# Side-chain preferences of a minibinder on a helical face of GrpE

The binder covers a long, mostly helical face of the nucleotide exchange factor GrpE from Sutterellaceae, where aliphatic and aromatic side chains lie among charged and polar ones. It is a 69-residue minibinder that meets this face with two helices and the loop between them.

Target sequence: MPSEQQLTKAIINMAVEAWHFKEAFEQMIAKAKPEDQVRYRNQLKWSLQRTKEALATAGLHVADIPEGMPFNPSLKITAVNMDEFEPGDDIVIEQVLEPTILTADNRIAHIGSATLATAAEFNATSEPA

Starting binder sequence: MSKKIIKEIIELLRRIREFFEGFLEEFLSSELGKDPDAIYFIIAMMMYLFNFDFLIEALEEEEEEEEER

Backbone model:
Amino acid sequence: MPSEQQLTKAIINMAVEAWHFKEAFEQMIAKAKPEDQVRYRNQLKWSLQRTKEALATAGLHVADIPEGMPFNPSLKITAVNMDEFEPGDDIVIEQVLEPTILTADNRIAHIGSATLATAAEFNATSEPA
Amino acid sequence: MSKKIIKEIIELLRRIREFFEGFLEEFLSSELGKDPDAIYFIIAMMMYLFNFDFLIEALEEEEEEEEER
Repeated sequence: MPSEQQLTKAIINMAVEAWHFKEAFEQMIAKAKPEDQVRYRNQLKWSLQRTKEALATAGLHVADIPEGMPFNPSLKITAVNMDEFEPGDDIVIEQVLEPTILTADNRIAHIGSATLATAAEFNATSEPA
Repeated sequence: MSKKIIKEIIELLRRIREFFEGFLEEFLSSELGKDPDAIYFIIAMMMYLFNFDFLIEALEEEEEEEEER
């Protein structure tokens, strides 16, 4: 019979897998017709929102580290390609590969991971806000 | 976790599972499901659905234990 800690870890793992599905999902829907891409992305957004609600019900939440956010070493997330940059580069979070999951009191329950880019590279490949 | 919280989590997980199951059915019947790379996505989706079933079953066992006190 699973302990409460094991159930919490399973909920966290399920939530982390939603981001892995997001990656695979976006690659597949990019091959669809433009109007279907919008619909599929809205469906994905719905599923991620419901995943965040399940986390919240379990006393957990996703750390607010949006793509395009300026990177600094104090962020509660692991940067997988930090070695690619020079001192003085204007570095932002390019892509969150795994979310960081926090407890209600903001302690790390799962440390996530992200790729970095220069702000120039990021803006060239993404839509302006 | 209280019985109310456990029930709420179960309901949310069932709604998410229903969405992914419905998407998988739509995907398999579409031109996307015929893409050679689709097999990796299909396997990942099916494993994800199994994880939902496992977690829901574990939570239902926890809910039953709370009722038997």

All structures and outcomes described here are predicted by models, and none has been checked by experiment. Each mutant is made from the current lead, the best design up to that point, and is compared with it. Replacements always refer to the binder, and GrpE residues are marked as the target's.

## Helix 2 and the edges of the interface

I5L/D35E/Y48W ranks lower than the starting design. Originally, I5 in helix 1 grazes target T57, D35 in the loop rests on target M28 and forms a salt bridge with target K31, and Y48 in helix 2 lies against target M14, E17, A18 and F21. The mutant cannot be placed reliably on the target, so its contacts are unknown. Tryptophan may be too bulky for the tyrosine's site, but any of the replacements could be responsible.

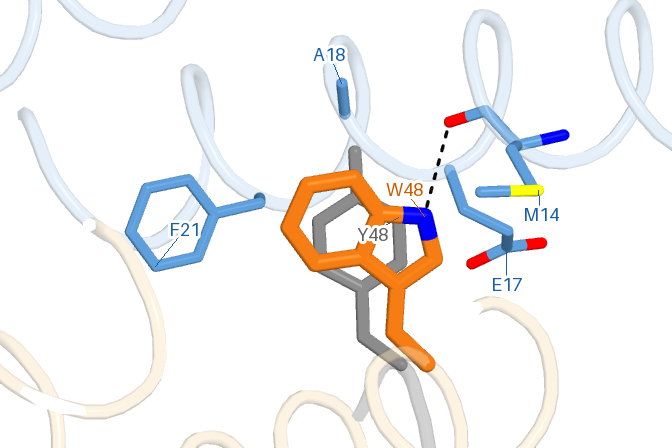
Y48W beside target M14, E17, A18 and F21, with the old side chain in gray, the new one in orange and target residues in blue. These views use one predicted model apiece and draw its polar contacts as dashes; a bond that most other predictions lack is treated as absent in the text.

E65D, near the end of helix 2, leaves the rank about unchanged and is not kept. Aspartate preserves the charge but is shorter, and the contact with target M1 lapses. Binder R15 also comes near the like-charged target R50. Neither change appears to matter much.

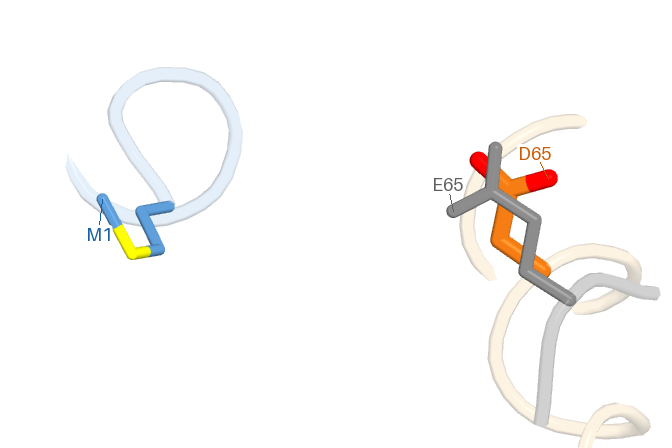
E65D with target M1.

The same shortening in helix 1, E26D, also ranks level with the starting design, which remains the current lead. Both acids form a salt bridge with target R39, whose long, flexible side chain can presumably reach either one.

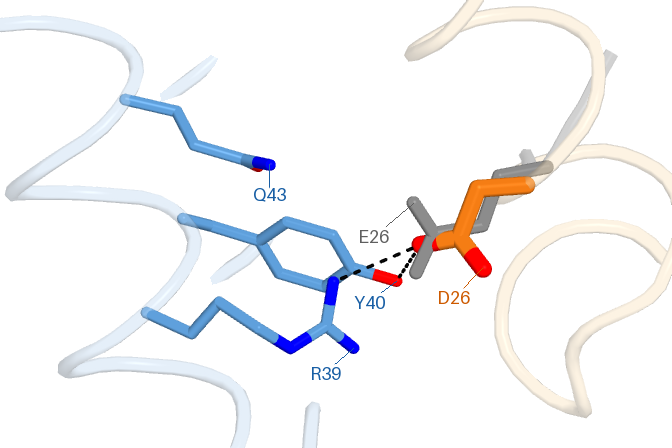
E26D with target R39, Y40 and Q43.

A38P/F41W/E65M, all in helix 2, ranks lower. In the current lead, A38 only brushes target M28, F41 nestles among target F21, A24, F25 and M28, and E65 touches target M1. No dependable binding arrangement is predicted for the mutant. Proline may distort the helix, or tryptophan may crowd the hydrophobic patch, but these possibilities cannot be separated.

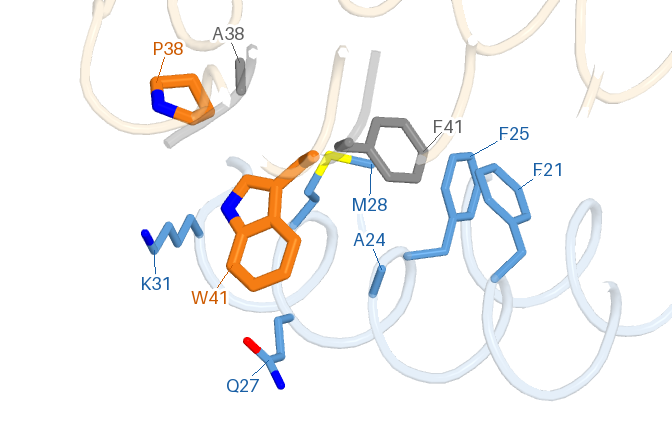
F41W and A38P with target F21, A24, F25, Q27, M28 and K31.

## Along the face of helix 1

For I16Q/F27L/A44Y the rank hardly moves, and the mutant is set aside. In helix 1, Q16 retains the isoleucine's contact with target R50 and adds a hydrogen bond to target T51, while L27 loses the phenylalanine's hold on target M28. In helix 2, Y44 reaches target F21 and hydrogen-bonds to target E17, where alanine has no lasting contact. Binder Y48 slips off target A18. The gains and losses may cancel.

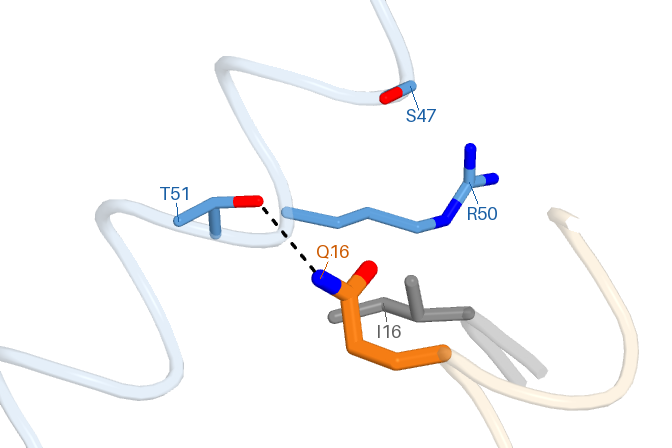
I16Q with target S47, R50 and T51.

L13F/F27L, both in helix 1, ranks higher and becomes the current lead. L13 makes no persistent contact, whereas the larger F13 reaches target I11 and A54. L27 again falls short of target M28. Elsewhere, binder Y48 gains a hydrogen bond to the backbone of target A18, while binder E8 and D35 stop packing against target T57 and M28, respectively. Burial of the new ring is a plausible explanation, although L13F is not tested alone.

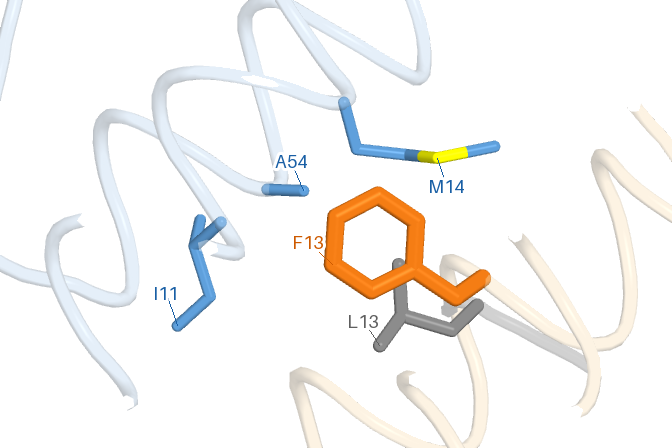
L13F with target I11, M14 and A54.

The neighboring replacement L12K ranks higher and is carried forward. Lysine lies against target E53 and A54 just as leucine does, and binder I16 gains contact with target T51. The hydrocarbon stem of lysine probably preserves the packing while its positive tip suits the acidic target E53, though no salt bridge appears in this model.

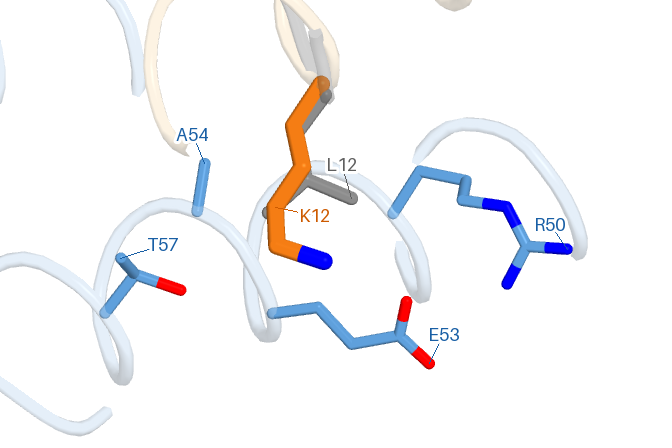
L12K with target R50, E53, A54 and T57.

With E8K/R15Q/E62W, the design ranks lower. In helix 1, K8 keeps only a faint trace of the glutamate's contact with target T57, and Q15 hydrogen-bonds to target R50, whereas R15 merely skims target W46. In helix 2, W62 extends the glutamate's contact with target L7 to target S3 and E4. Binder K12 now forms a salt bridge with target E53 but also approaches the positive target R50. That repulsion or the looser contact at position 8 may outweigh the gains.

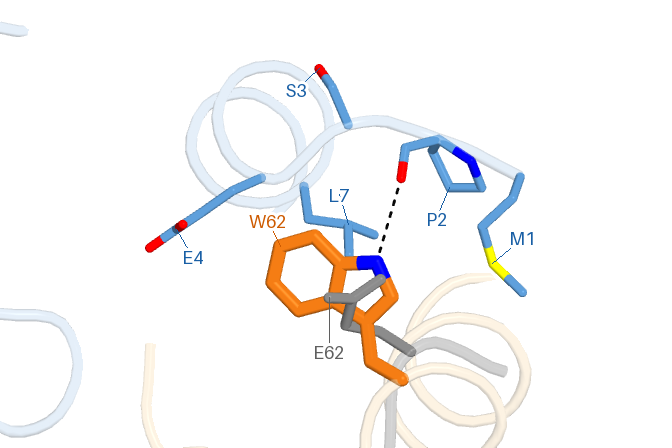
E62W with target M1, P2, S3, E4 and L7.

## The hydrophobic patch and the connecting loop

F41Y/M47T/I56L ranks higher, and all three helix 2 replacements enter the current lead. F41 contacts target F21, A24, F25 and M28, whereas Y41 sits against target Q27 and M28, a more polar setting that may suit its hydroxyl. L56 reaches target M14, which I56 does not steadily do, and position 47 stays off the interface. The packing also shifts more widely: binder M1, F20 and L27 gain target I11, A18 and M28, respectively, while binder Y48 leaves target M14 and E17 and binder N51 leaves target M14. The benefit cannot be assigned to one replacement.

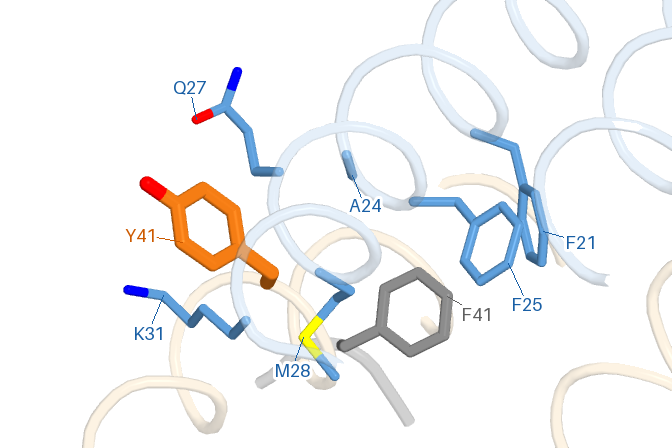
F41Y with target F21, A24, F25, Q27, M28 and K31.

A lower rank follows from E26R/L27F/M45S. In helix 1, the charge reversal removes the salt bridge with target R39 and leaves R26 only grazing target Q43, while F27 adds target F25 to the leucine's contact with target M28. In helix 2, M45 covers target F21, A24 and F25, and the small, polar S45 no longer reaches the alanine. Other contacts come and go, but the lost ion pair and poorer cover of a nonpolar patch are reasonable suspects.

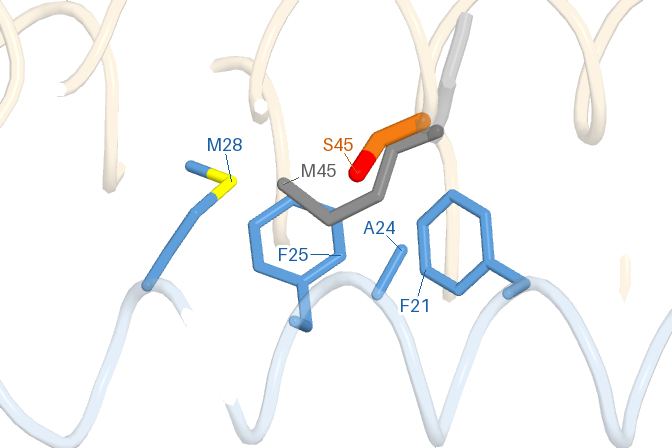
M45S with target F21, A24, F25 and M28.

F23H/Y48L/F52L ranks far lower. In helix 1, H23 stays against target F25 and Y40 and turns the contact with target Q43 into a hydrogen bond. In helix 2, position 48 moves from target H20 and F21 to target M14, E17, A18 and F21, while position 52 keeps target M14 but gives up target E17 and A18. Binder M1 and I9 also lose target I11. The smaller or more polar side chains probably fill the interface less well than the original rings, though their separate effects are unknown.

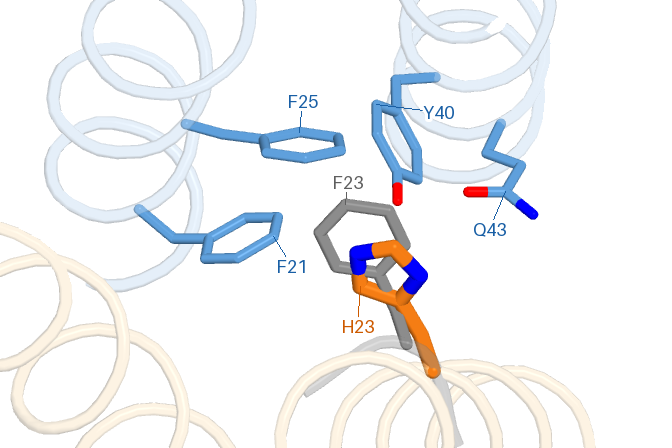
F23H with target F21, F25, Y40 and Q43.

The mutant L32Y/D37E/F52W also ranks far below the current lead. In the loop, L32 touches target M28, K31 and A32. Y32 trades the lysine for target D36 and Y40, with hydrogen bonds to target D36 and the backbone of target K33. In helix 2, E37 turns a marginal contact with target K31 into a salt bridge, and W52 retains target M14 and E17 but loses target A18. Binder A38 and I42 both part from target M28. New polar bonds, which compete with water, may be poor compensation for disturbed nonpolar packing.

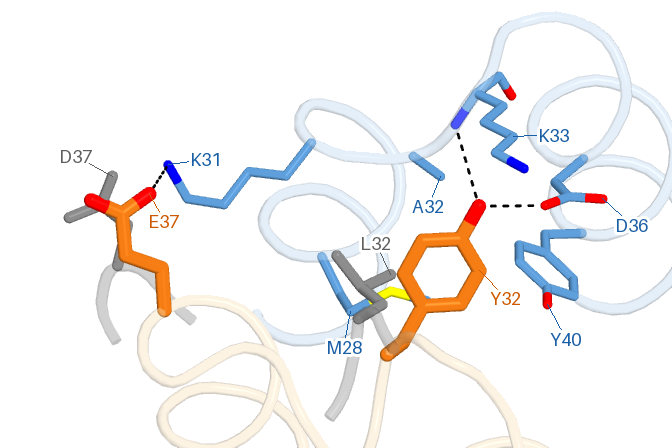
L32Y and D37E with target M28, K31, A32, K33, D36 and Y40.

## The chain ends and the middle of helix 1

On its own, I6W in helix 1 ranks lower. Isoleucine has only a glancing contact with target L7, whereas tryptophan lies against target P2 and L7. The added contact does not explain the decline, although so large a ring may fit poorly near the binder's amino terminus.

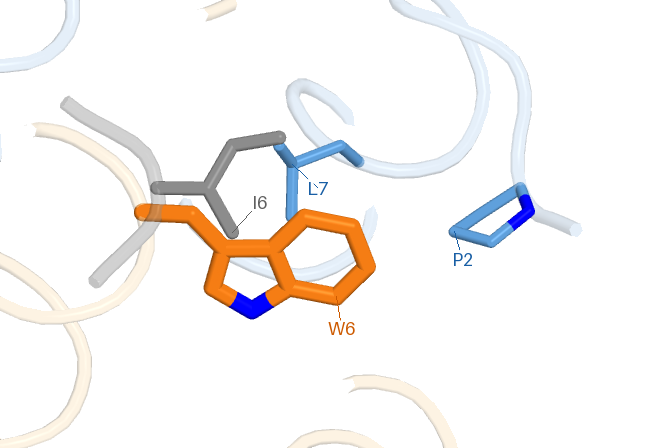
I6W with target P2 and L7.

I5D/R15Q/F20M, all in helix 1, ranks higher and takes over as the current lead. D5 retains the isoleucine's contact with target T57. Q15 rests on target W46 and hydrogen-bonds to target R50, where R15 has no stable partner, and a neutral amide plausibly suits this spot better than another positive charge. M20 keeps target F21 but loses target A18. Binder E8 gains a hydrogen bond to target T57, and binder L24 meets target F21 as binder L49 leaves it. R15Q also occurs in an earlier, lower-ranking mutant, so its hydrogen bond does not guarantee a gain.

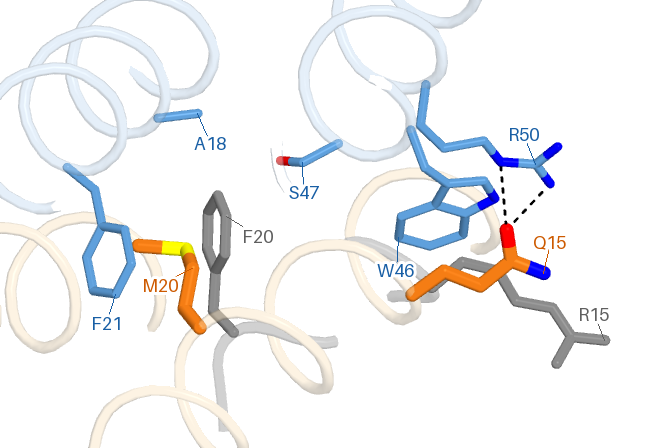
F20M and R15Q with target A18, F21, W46, S47 and R50.

I6L/E66M makes little difference to the rank and is not retained. I6 in helix 1 touches target L7, and E66 in helix 2 touches target M1, but neither new side chain holds a contact. Binder E62 picks up target L7, and binder M1 loses target A58. These contacts near the chain ends seem dispensable or easily replaced.

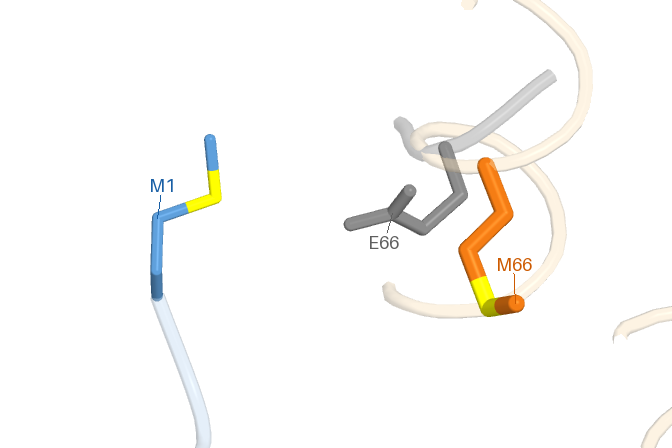
E66M with target M1.

F19M/M20Y/F23A, in helix 1, ranks about level with the current lead, which stays in place. F19 spans target F21, Q43, L44, W46 and S47, while M19 reaches only target Q43 and W46. A23 keeps target F25 but loses target F21 and Y40. Y20 adds target A18 and S47 to the methionine's contact with target F21, hydrogen-bonding to the serine and to the alanine's backbone. Binder L27 moves onto target F25 and Y40, so neighbors may make up for the missing rings.

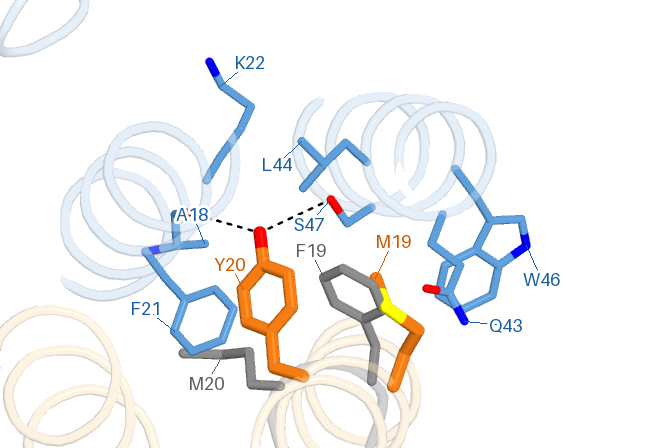
F19M and M20Y with target A18, F21, K22, Q43, L44, W46 and S47.

M1I/F19M/F23A likewise leaves the rank much as it is and is not adopted. At the amino terminus, I1 keeps the backbone hydrogen bond to target E4 and the contacts with target L7 and A58, but loses target I11. M19 retains only target Q43, and A23 only target F25. Binder L27, I42 and L49 gain target F25, M28 and F21, respectively. Losing both rings is thus tolerated even without Y20, perhaps because other nonpolar side chains close in.

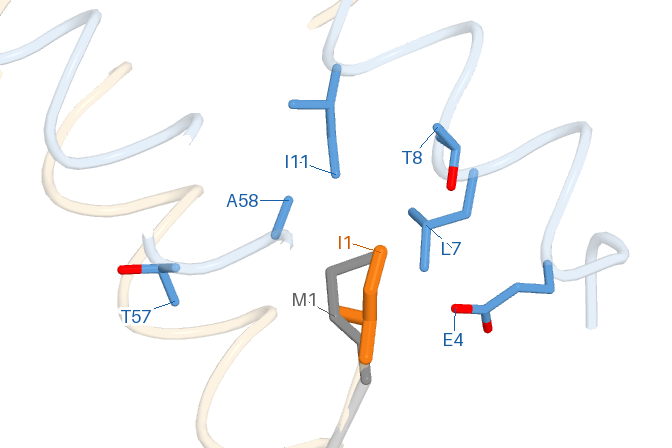
M1I with target E4, L7, T8, I11, T57 and A58.

I9L/F13K/F52V ranks far lower. In helix 1 of the current lead, I9 contacts target I11, A54, T57 and A58, and F13 contacts target I11, M14 and A54. In helix 2, F52 covers target M14, E17 and A18. The mutant has no trustworthy modelled position on the target. Burying a lysine and shrinking a ring to valine are both likely to be costly, but no replacement is isolated.

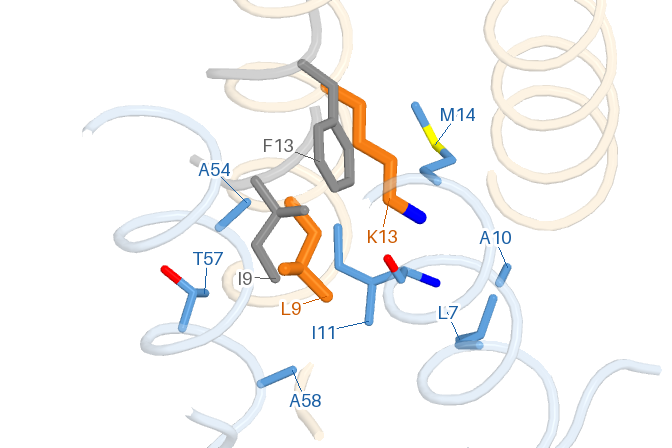
I9L and F13K with target L7, A10, I11, M14, A54, T57 and A58.

## The whole interface

The best design carries I5D/L12K/L13F/R15Q/F20M/F27L/F41Y/M47T/I56L. It ranks far higher than the starting design, and its interface is predicted with confidence.

Final binder sequence: MSKKDIKEIIEKFRQIREFMEGFLEELLSSELGKDPDAIYYIIAMMTYLFNFDFLLEALEEEEEEEEER

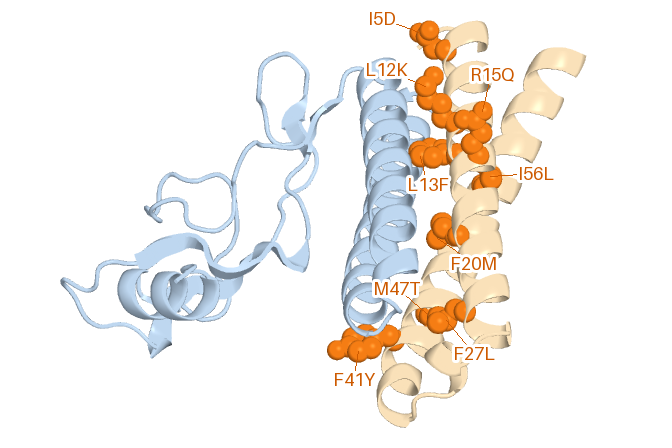
The final complex, with the target in pale blue, the binder in pale orange and the side chains that differ from the start as orange spheres.

The predictions favor a continuous nonpolar face across both binder helices. Binder I9 and F13 cover target I11 and A54, and binder F52, L55 and L56 surround target M14. Binder M20, L24, L27, L32, Y41, M45 and Y48 spread over the patch formed by target F21, F25 and M28. Binder F19 and F23 make broad contacts too, yet tolerate smaller nonpolar side chains. Phenylalanine is the safest choice at position 52, since every mutant that alters it ranks far lower, though always alongside other replacements.

At the rim, the favored side chains complement their neighbors: lysine at position 12 beside target E53, glutamine at 15 against target R50, glutamate at 8 against target T57, and acids at 26 and 37 facing target R39 and K31. Of these, only L12K is shown to help by itself.

The predictions disfavor tryptophan at position 6, and every combination that introduces one elsewhere also ranks lower. With less certainty, they argue against a charge at position 13, a small polar residue at 45, charge reversal at 8 or 26, and extra polar bonds gained at the expense of nonpolar packing.